The target is a TPR repeat-containing protein from Shewanella sp. HN-41, possibly just one domain of it.

Target sequence: MFIKSEQFFDAKLALKELCHLSPRYLTKLAHLEFLTGDSLAAVNTYNEYLSQFGEDIHAWIALANVFIRLGAIESAQIALNYVLSVEPDNKQATTLLSSLS

Starting nanobody, numbered sequentially along the chain: QVQLQESGGGLVQAGGSLRLSCAASGNIFSILLSGWYRQAPGKERELVAGIFRGGSTKYADSVKGRFTISRDNAKNTVYLQMNSLKPEDTAVYYCAVIILRGGGSGRLLQYWGQGTQVTVSS

All structures and binding outcomes here come from computation, and none has been measured in an experiment.

## Trial 1: positions 52 and 107

Changing binder Phe52 to Gln and Arg107 to Thr is expected to reduce affinity sharply against the starting design, our first reference. Phe52 in CDR2 originally rests against target Gly54 and Tyr82, while Arg107 in CDR3 only grazes target Phe67 and Ser75. The variant cannot be placed reliably on the target, and neither mutation can be blamed individually.

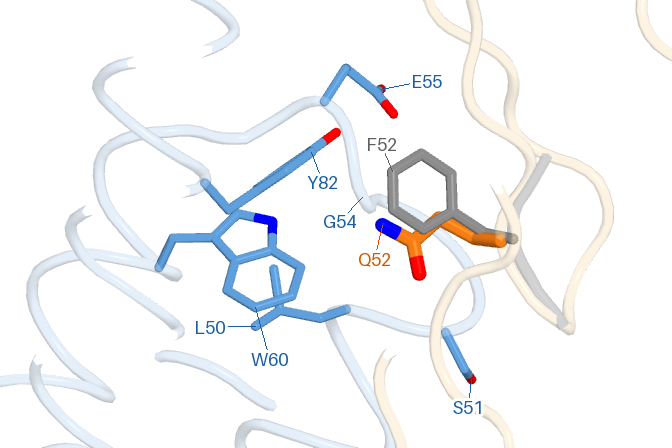
Phe52 to Gln near target Gly54, Trp60 and Tyr82, with the old side chain gray, the new one orange and target residues blue. These views use one predicted model apiece and draw its polar contacts as dashes; a bond that most other predictions lack is treated as absent in the text.

## Trial 2: position 32

Mutating Leu32 to Ser in CDR1 gives a poorer predicted binder. Leucine lies against target Ser51 and Trp60, whereas serine hydrogen-bonds to target Asn47 instead. The new bond probably does not repay the loss of nonpolar cover on the tryptophan.

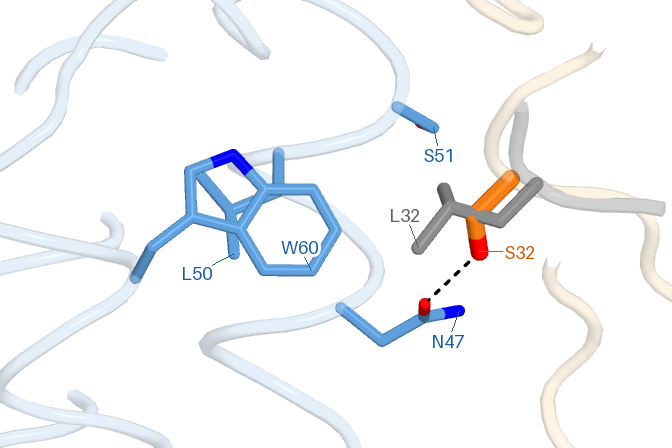
Leu32 to Ser, with target Asn47, Ser51 and Trp60.

## Trial 3: position 54

Gly54 to Asp in the binder's CDR2 is predicted to diminish binding greatly. The glycine makes a backbone-to-backbone hydrogen bond with target Ser51. Aspartate keeps it and adds packing on target Ser51 and Gln52, and binder Lys58 reaches target Val86. These gains do not explain the drop, though partly burying a charge could be costly.

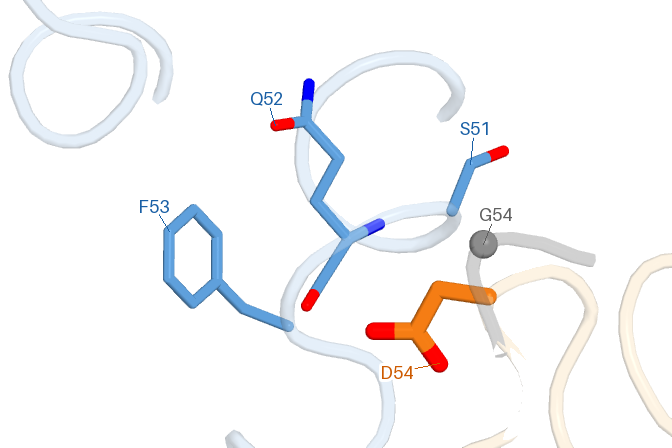
Binder Gly54 to Asp, with target Ser51, Gln52 and Phe53.

## Trial 4: position 55

With Gly55 changed to Leu in CDR2, the nanobody is a much poorer predicted binder. Glycine just brushes target Ser51, and leucine finds no consistent partner. So little contact is lost that the cause may lie within the loop, since glycine allows backbone angles that leucine disfavors.

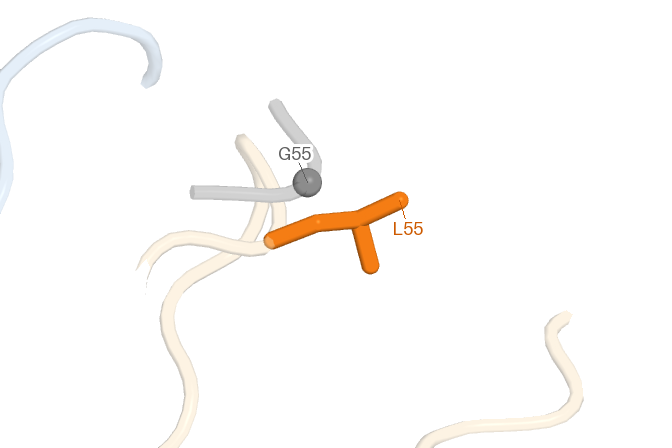
Binder Gly55 to Leu, with no target residue near enough to draw.

## Trial 5: position 52

Replacing Phe52 with Ala leaves predicted affinity about the same, so the reference stays. The ring's packing on target Gly54 and Tyr82 gives way to faint contact with target Leu50, Ser51 and Gly54. Binder Leu32 shifts from target Trp60 to Asn47, while binder Arg53 and Ser56 gain hydrogen bonds to the backbone of target Ser51 and Gly54, respectively. This rearrangement may compensate for the missing ring.

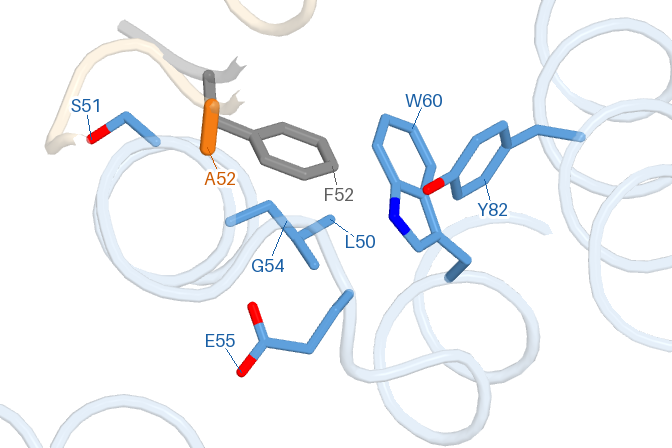
Phe52 to Ala, with target Leu50, Ser51, Gly54 and Tyr82.

## Trial 6: positions 33 and 106

Together, Leu33 to Phe and Gly106 to Leu are expected to enhance affinity, and both enter the new reference. In CDR1, Phe33 keeps the leucine's contact with target Tyr82, now offering ring against ring. In CDR3, Gly106 only skims target Val43 and Phe67, whereas leucine settles onto Val43. Either could help by burying more nonpolar surface, and the credit cannot be divided.

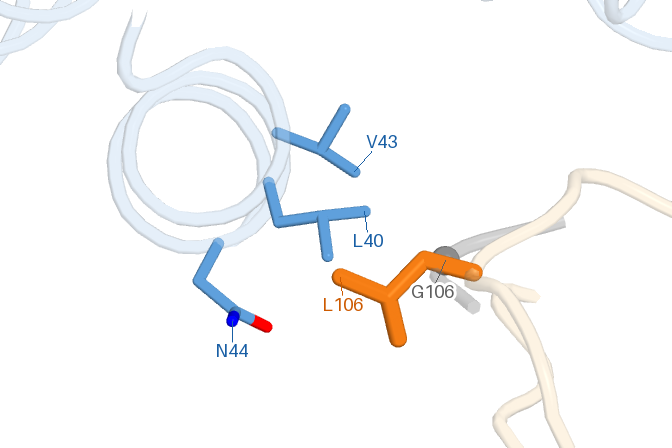
Gly106 to Leu, with target Leu40, Val43 and Asn44.

## Trial 7: position 54

Binder Gly54 to Trp is expected to reduce affinity substantially. The backbone hydrogen bond to target Ser51 survives, and the indole adds contact with target Ser51 and Gln52. The contacts give no clear cause, but this neutral residue shows that charge cannot be the only way to upset the position.

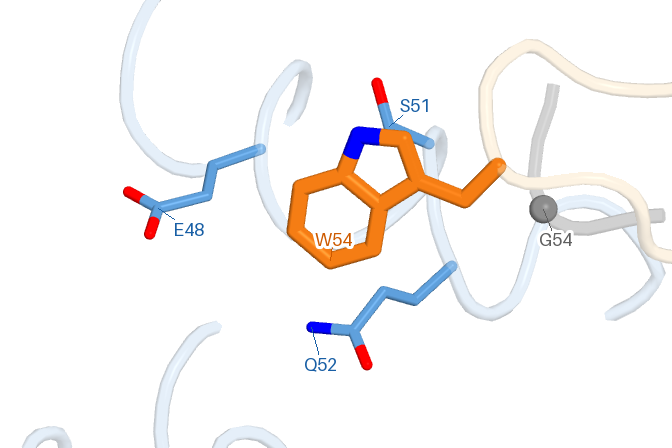
Binder Gly54 to Trp, with target Glu48, Ser51 and Gln52.

## Trial 8: position 53

Swapping Arg53 for Ile in CDR2 is predicted to diminish binding. Both side chains lean on target Ser51, so the contacts leave the difference unexplained. A flexible, charged residue may suit this polar spot better than a branched hydrophobe.

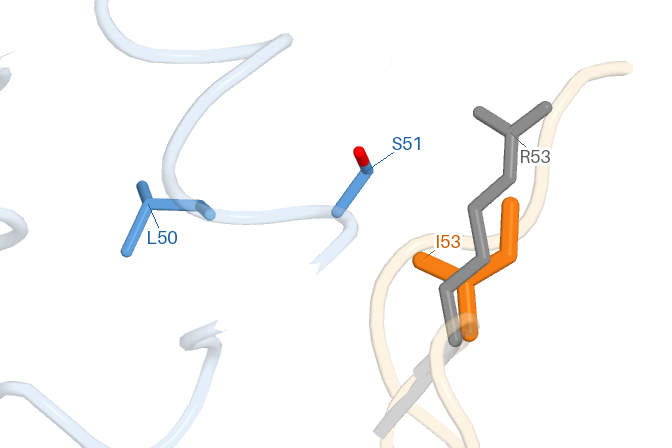
Arg53 to Ile, with target Leu50 and Ser51.

## Trial 9: positions 32 and 33

Leu32 to Ile combined with Phe33 to Trp makes a far poorer predicted binder. Leu32 packs against target Trp60, but isoleucine makes only glancing contact there and with target Asn47. Trp33 stays on target Tyr82, and binder Phe52 picks up Trp60. The larger ring or the shifted branch point may disturb CDR1's fit, but the two are not separated.

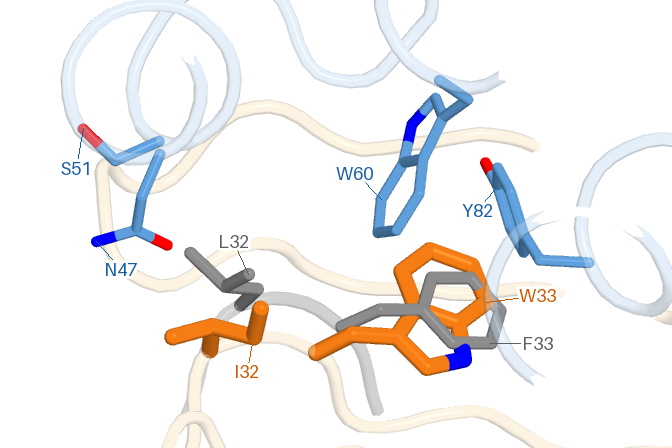
Leu32 to Ile and Phe33 to Trp, with target Asn47, Ser51, Trp60 and Tyr82.

## Trial 10: position 98

Shortening Ile98 to Val in CDR3 is predicted to diminish binding severely. Isoleucine bridges target Trp60, Ile78 and Tyr82, while valine reaches only Ile78. A single carbon is removed, yet it apparently supplies the length needed to fill this hydrophobic patch between helices.

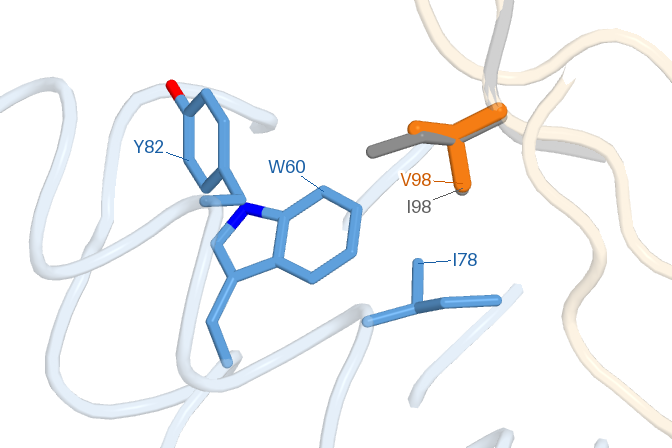
Ile98 to Val, with target Trp60, Ile78 and Tyr82.

## Trial 11: positions 100 and 108

Leu100 to Gln and Leu108 to Tyr, both in CDR3, are jointly expected to reduce affinity. Gln100 stays against target Asn47. Leu108 sits among target Phe67, Ser75, Ile78 and Ala79, its backbone hydrogen-bonded to Ser75. Tyrosine keeps these except Ala79, extends to target Trp60 and Leu63, and both touches and hydrogen-bonds to Asn47.

Elsewhere, binder Ile98 loses target Tyr82, binder Phe52 trades target Glu55 for Trp60, and binder Arg107 gains target Ala72. The wider reach may come at the expense of neighboring packing, although the polar Gln100 could also be responsible.

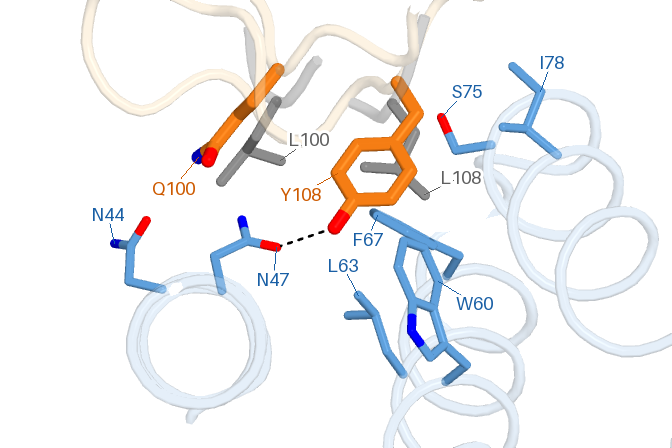
Leu108 to Tyr and Leu100 to Gln, with target Asn47, Trp60, Phe67 and Ser75.

## Trial 12: positions 32 and 108

Pairing Leu32 to Ile with Leu108 to Val is expected to reduce affinity greatly. Ile32 retains target Trp60 and adds Ser51. Val108 exchanges target Ala79 for Trp60 and keeps the leucine's other contacts.

Binder Gly54 loses its bond to target Ser51, and binder Ile98 and Gln110 both leave target Ile78. Meanwhile, framework Tyr37 and Leu47 gain target Ser85 and Val86, respectively. This suggests the nanobody has shifted at its loops' expense, through either mutation or both.

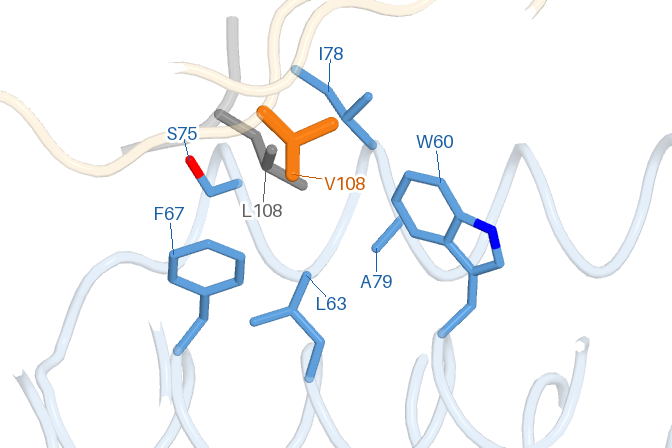
Leu108 to Val, with target Trp60, Phe67, Ser75, Ile78 and Ala79.

## Trial 13: position 54

Binder Gly54 to Asp, now on the reference carrying Phe33 and Leu106, again yields a much poorer predicted binder. This time the backbone hydrogen bond to target Ser51 disappears, leaving aspartate against target Gln52. Since trial 3 keeps that bond and also fares badly, its loss is unlikely to be the whole explanation.

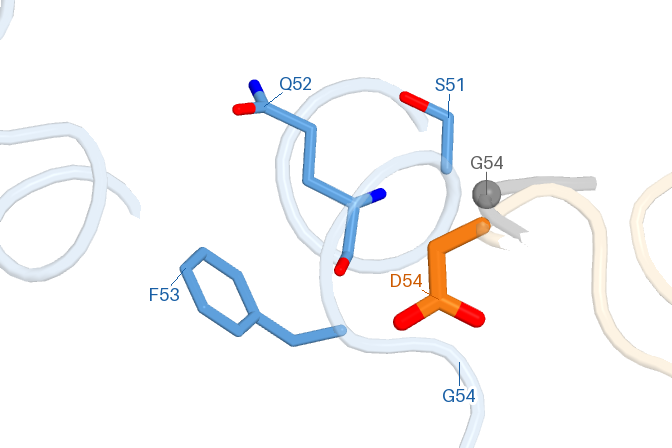
Binder Gly54 to Asp, with target Ser51, Gln52, Phe53 and Gly54.

## Trial 14: positions 52 and 108

The combination of Phe52 to Tyr and Leu108 to Val is predicted to diminish binding drastically. In the reference, Phe52 covers target Gly54, Glu55 and Tyr82, and Leu108 occupies the pocket by target Phe67 and Ile78. No trustworthy arrangement emerges for the variant. Val108 is shared with trial 12, which makes it a suspect, but it is not tested alone.

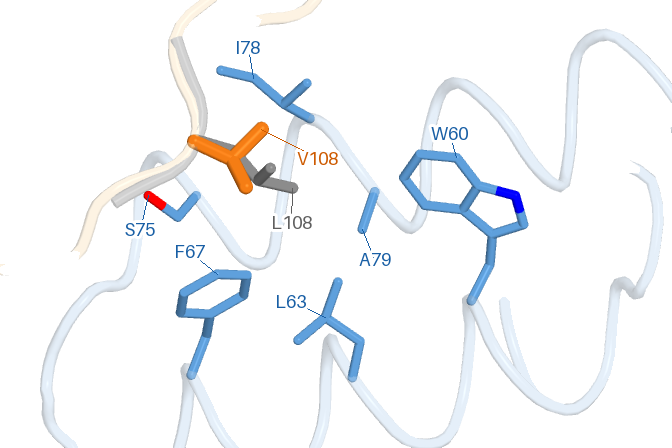
Leu108 to Val, with target Phe67, Ser75, Ile78 and Ala79.

## Trial 15: position 52

Enlarging Phe52 to Trp produces a poorer predicted binder. Tryptophan keeps the packing on target Gly54, Glu55 and Tyr82, and adds hydrogen bonds to Tyr82 and the Gly54 backbone. The contacts do not account for the decline, a reminder that extra hydrogen bonds need not mean a better fit.

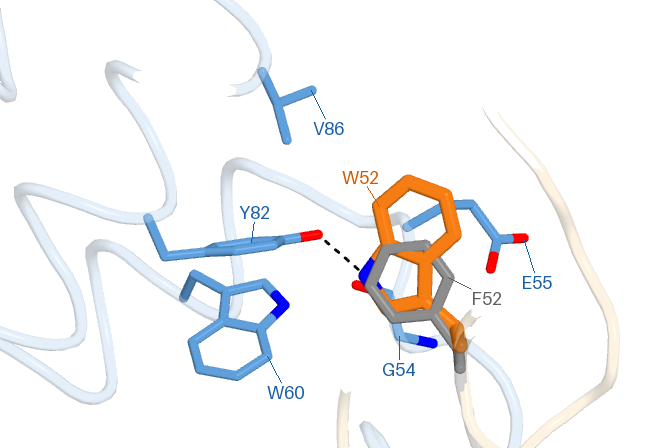
Phe52 to Trp, with target Gly54, Glu55 and Tyr82.

## Trial 16: position 109

Leu109 to Glu in CDR3 is predicted to boost binding, and the reference takes it on. Both residues have only marginal contact with target Ile78, but binder Leu106 now reaches target Leu40. The benefit may be indirect, with glutamate facing solvent and letting the loop settle differently.

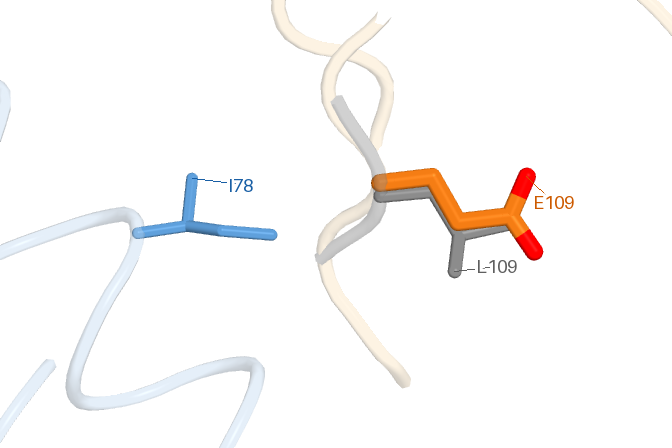
Leu109 to Glu, with target Ile78.

## Trial 17: position 108

Turning Leu108 into Arg is expected to reduce affinity steeply. Leucine nestles among target Phe67, Ser75, Ile78 and Ala79, whereas the arginine variant has no dependable modelled binding position. A long, charged side chain is probably a poor match for this largely nonpolar pocket.

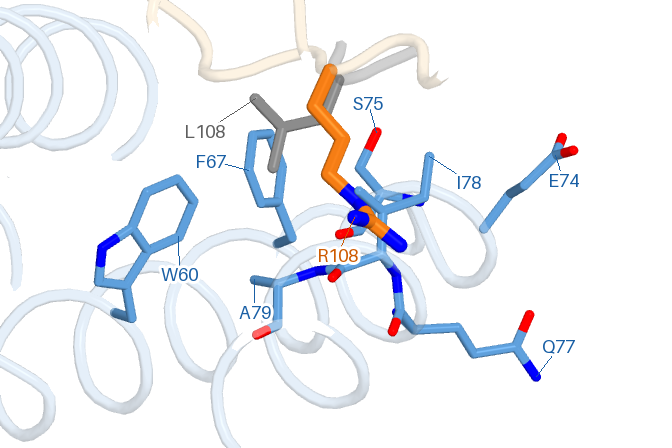
Leu108 to Arg, overlaid on the earlier design's pose, with target Phe67, Glu74, Ser75 and Ile78.

## Trial 18: position 100

With Leu100 mutated to Phe, the design is a better predicted binder and becomes the reference. Leucine contacts only target Asn47, while phenylalanine spans Asn47 and Val43, a helical turn apart. The ring likely extends the nonpolar cover beside binder Leu106, and here the gain belongs to one mutation.

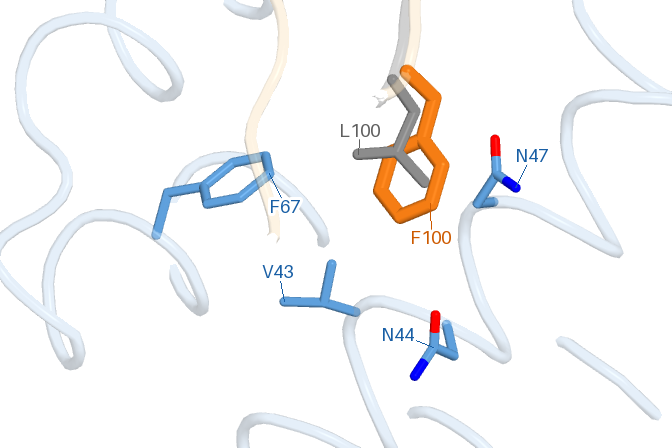
Leu100 to Phe, with target Val43, Asn44, Asn47 and Phe67.

## Trial 19: positions 52 and 54

Binder Phe52 to Trp plus Gly54 to Tyr leaves expected affinity essentially unchanged, and neither is kept. Trp52 repeats the contacts of trial 15. Tyr54 gives up the backbone bond to target Ser51 but lies against Ser51 and Gln52. Framework Tyr37 gains packing and a hydrogen bond with target Ser85, and framework Leu47 meets target Val86. These additions may offset the loss, so glycine is not indispensable at 54 in every context.

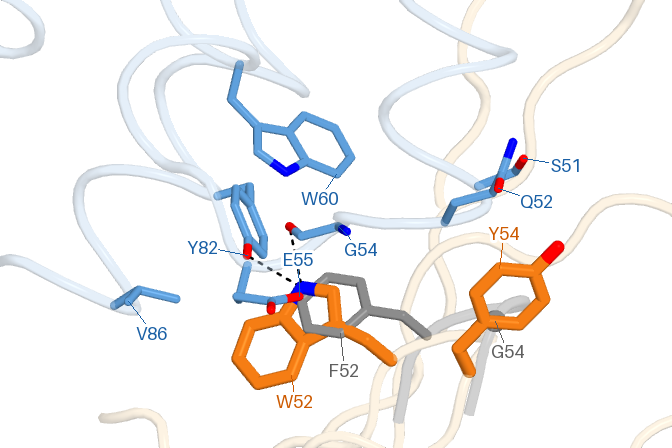
Binder Phe52 to Trp and Gly54 to Tyr, with target Ser51, Gln52, Gly54, Glu55 and Tyr82.

## The resulting design

The best design is the reference from trial 18, carrying Leu33 to Phe, Leu100 to Phe, Gly106 to Leu and Leu109 to Glu. It is a far better predicted binder than the start, with a confidently modelled interface.

Final sequence: QVQLQESGGGLVQAGGSLRLSCAASGNIFSILFSGWYRQAPGKERELVAGIFRGGSTKYADSVKGRFTISRDNAKNTVYLQMNSLKPEDTAVYYCAVIIFRGGGSLRLEQYWGQGTQVTVSS

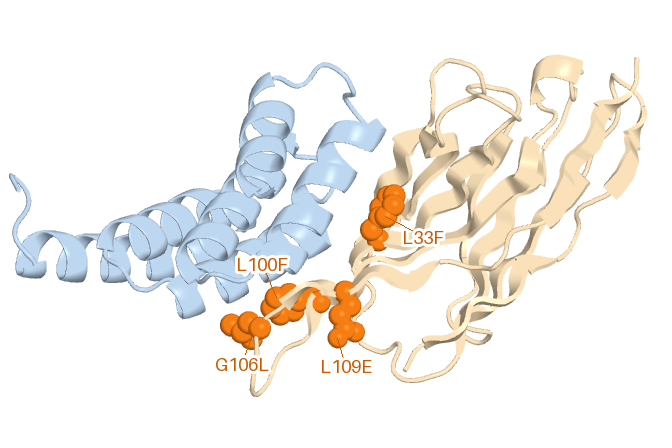
The final complex, target pale blue and binder pale orange, with side chains that differ from the start as orange spheres.

## What this target wants

The predictions favor well-fitted hydrophobic side chains across the target's helices. In CDR3, that means Ile98 bridging target Trp60, Ile78 and Tyr82, and Leu108 in the Phe67 and Ile78 pocket with its backbone bonded to target Ser75. Binder Phe100 covers target Val43 and Asn47, and Leu106 lies on target Leu40, Val43 and Asn44. Position 109, at the margin, does better with glutamate than leucine.

In CDR1, the favored pair is Leu32 against target Trp60 and Phe33 against target Tyr82, though Phe33 shares its credit with Leu106. In CDR2, the safest choices are Arg53, Gly54 and Gly55 by target Ser51. Binder position 52 accepts Phe or, in the starting design, Ala.

The predictions argue against shortening Ile98, or placing Arg at 108, Ser at 32, Ile at 53, Asp or Trp at 54, Leu at 55, or Trp alone at 52. Ile32, Val108 and Tyr108 also look unfavorable, but appear only alongside other mutations. Added contacts are favored when they extend nonpolar packing and leave the existing fit intact.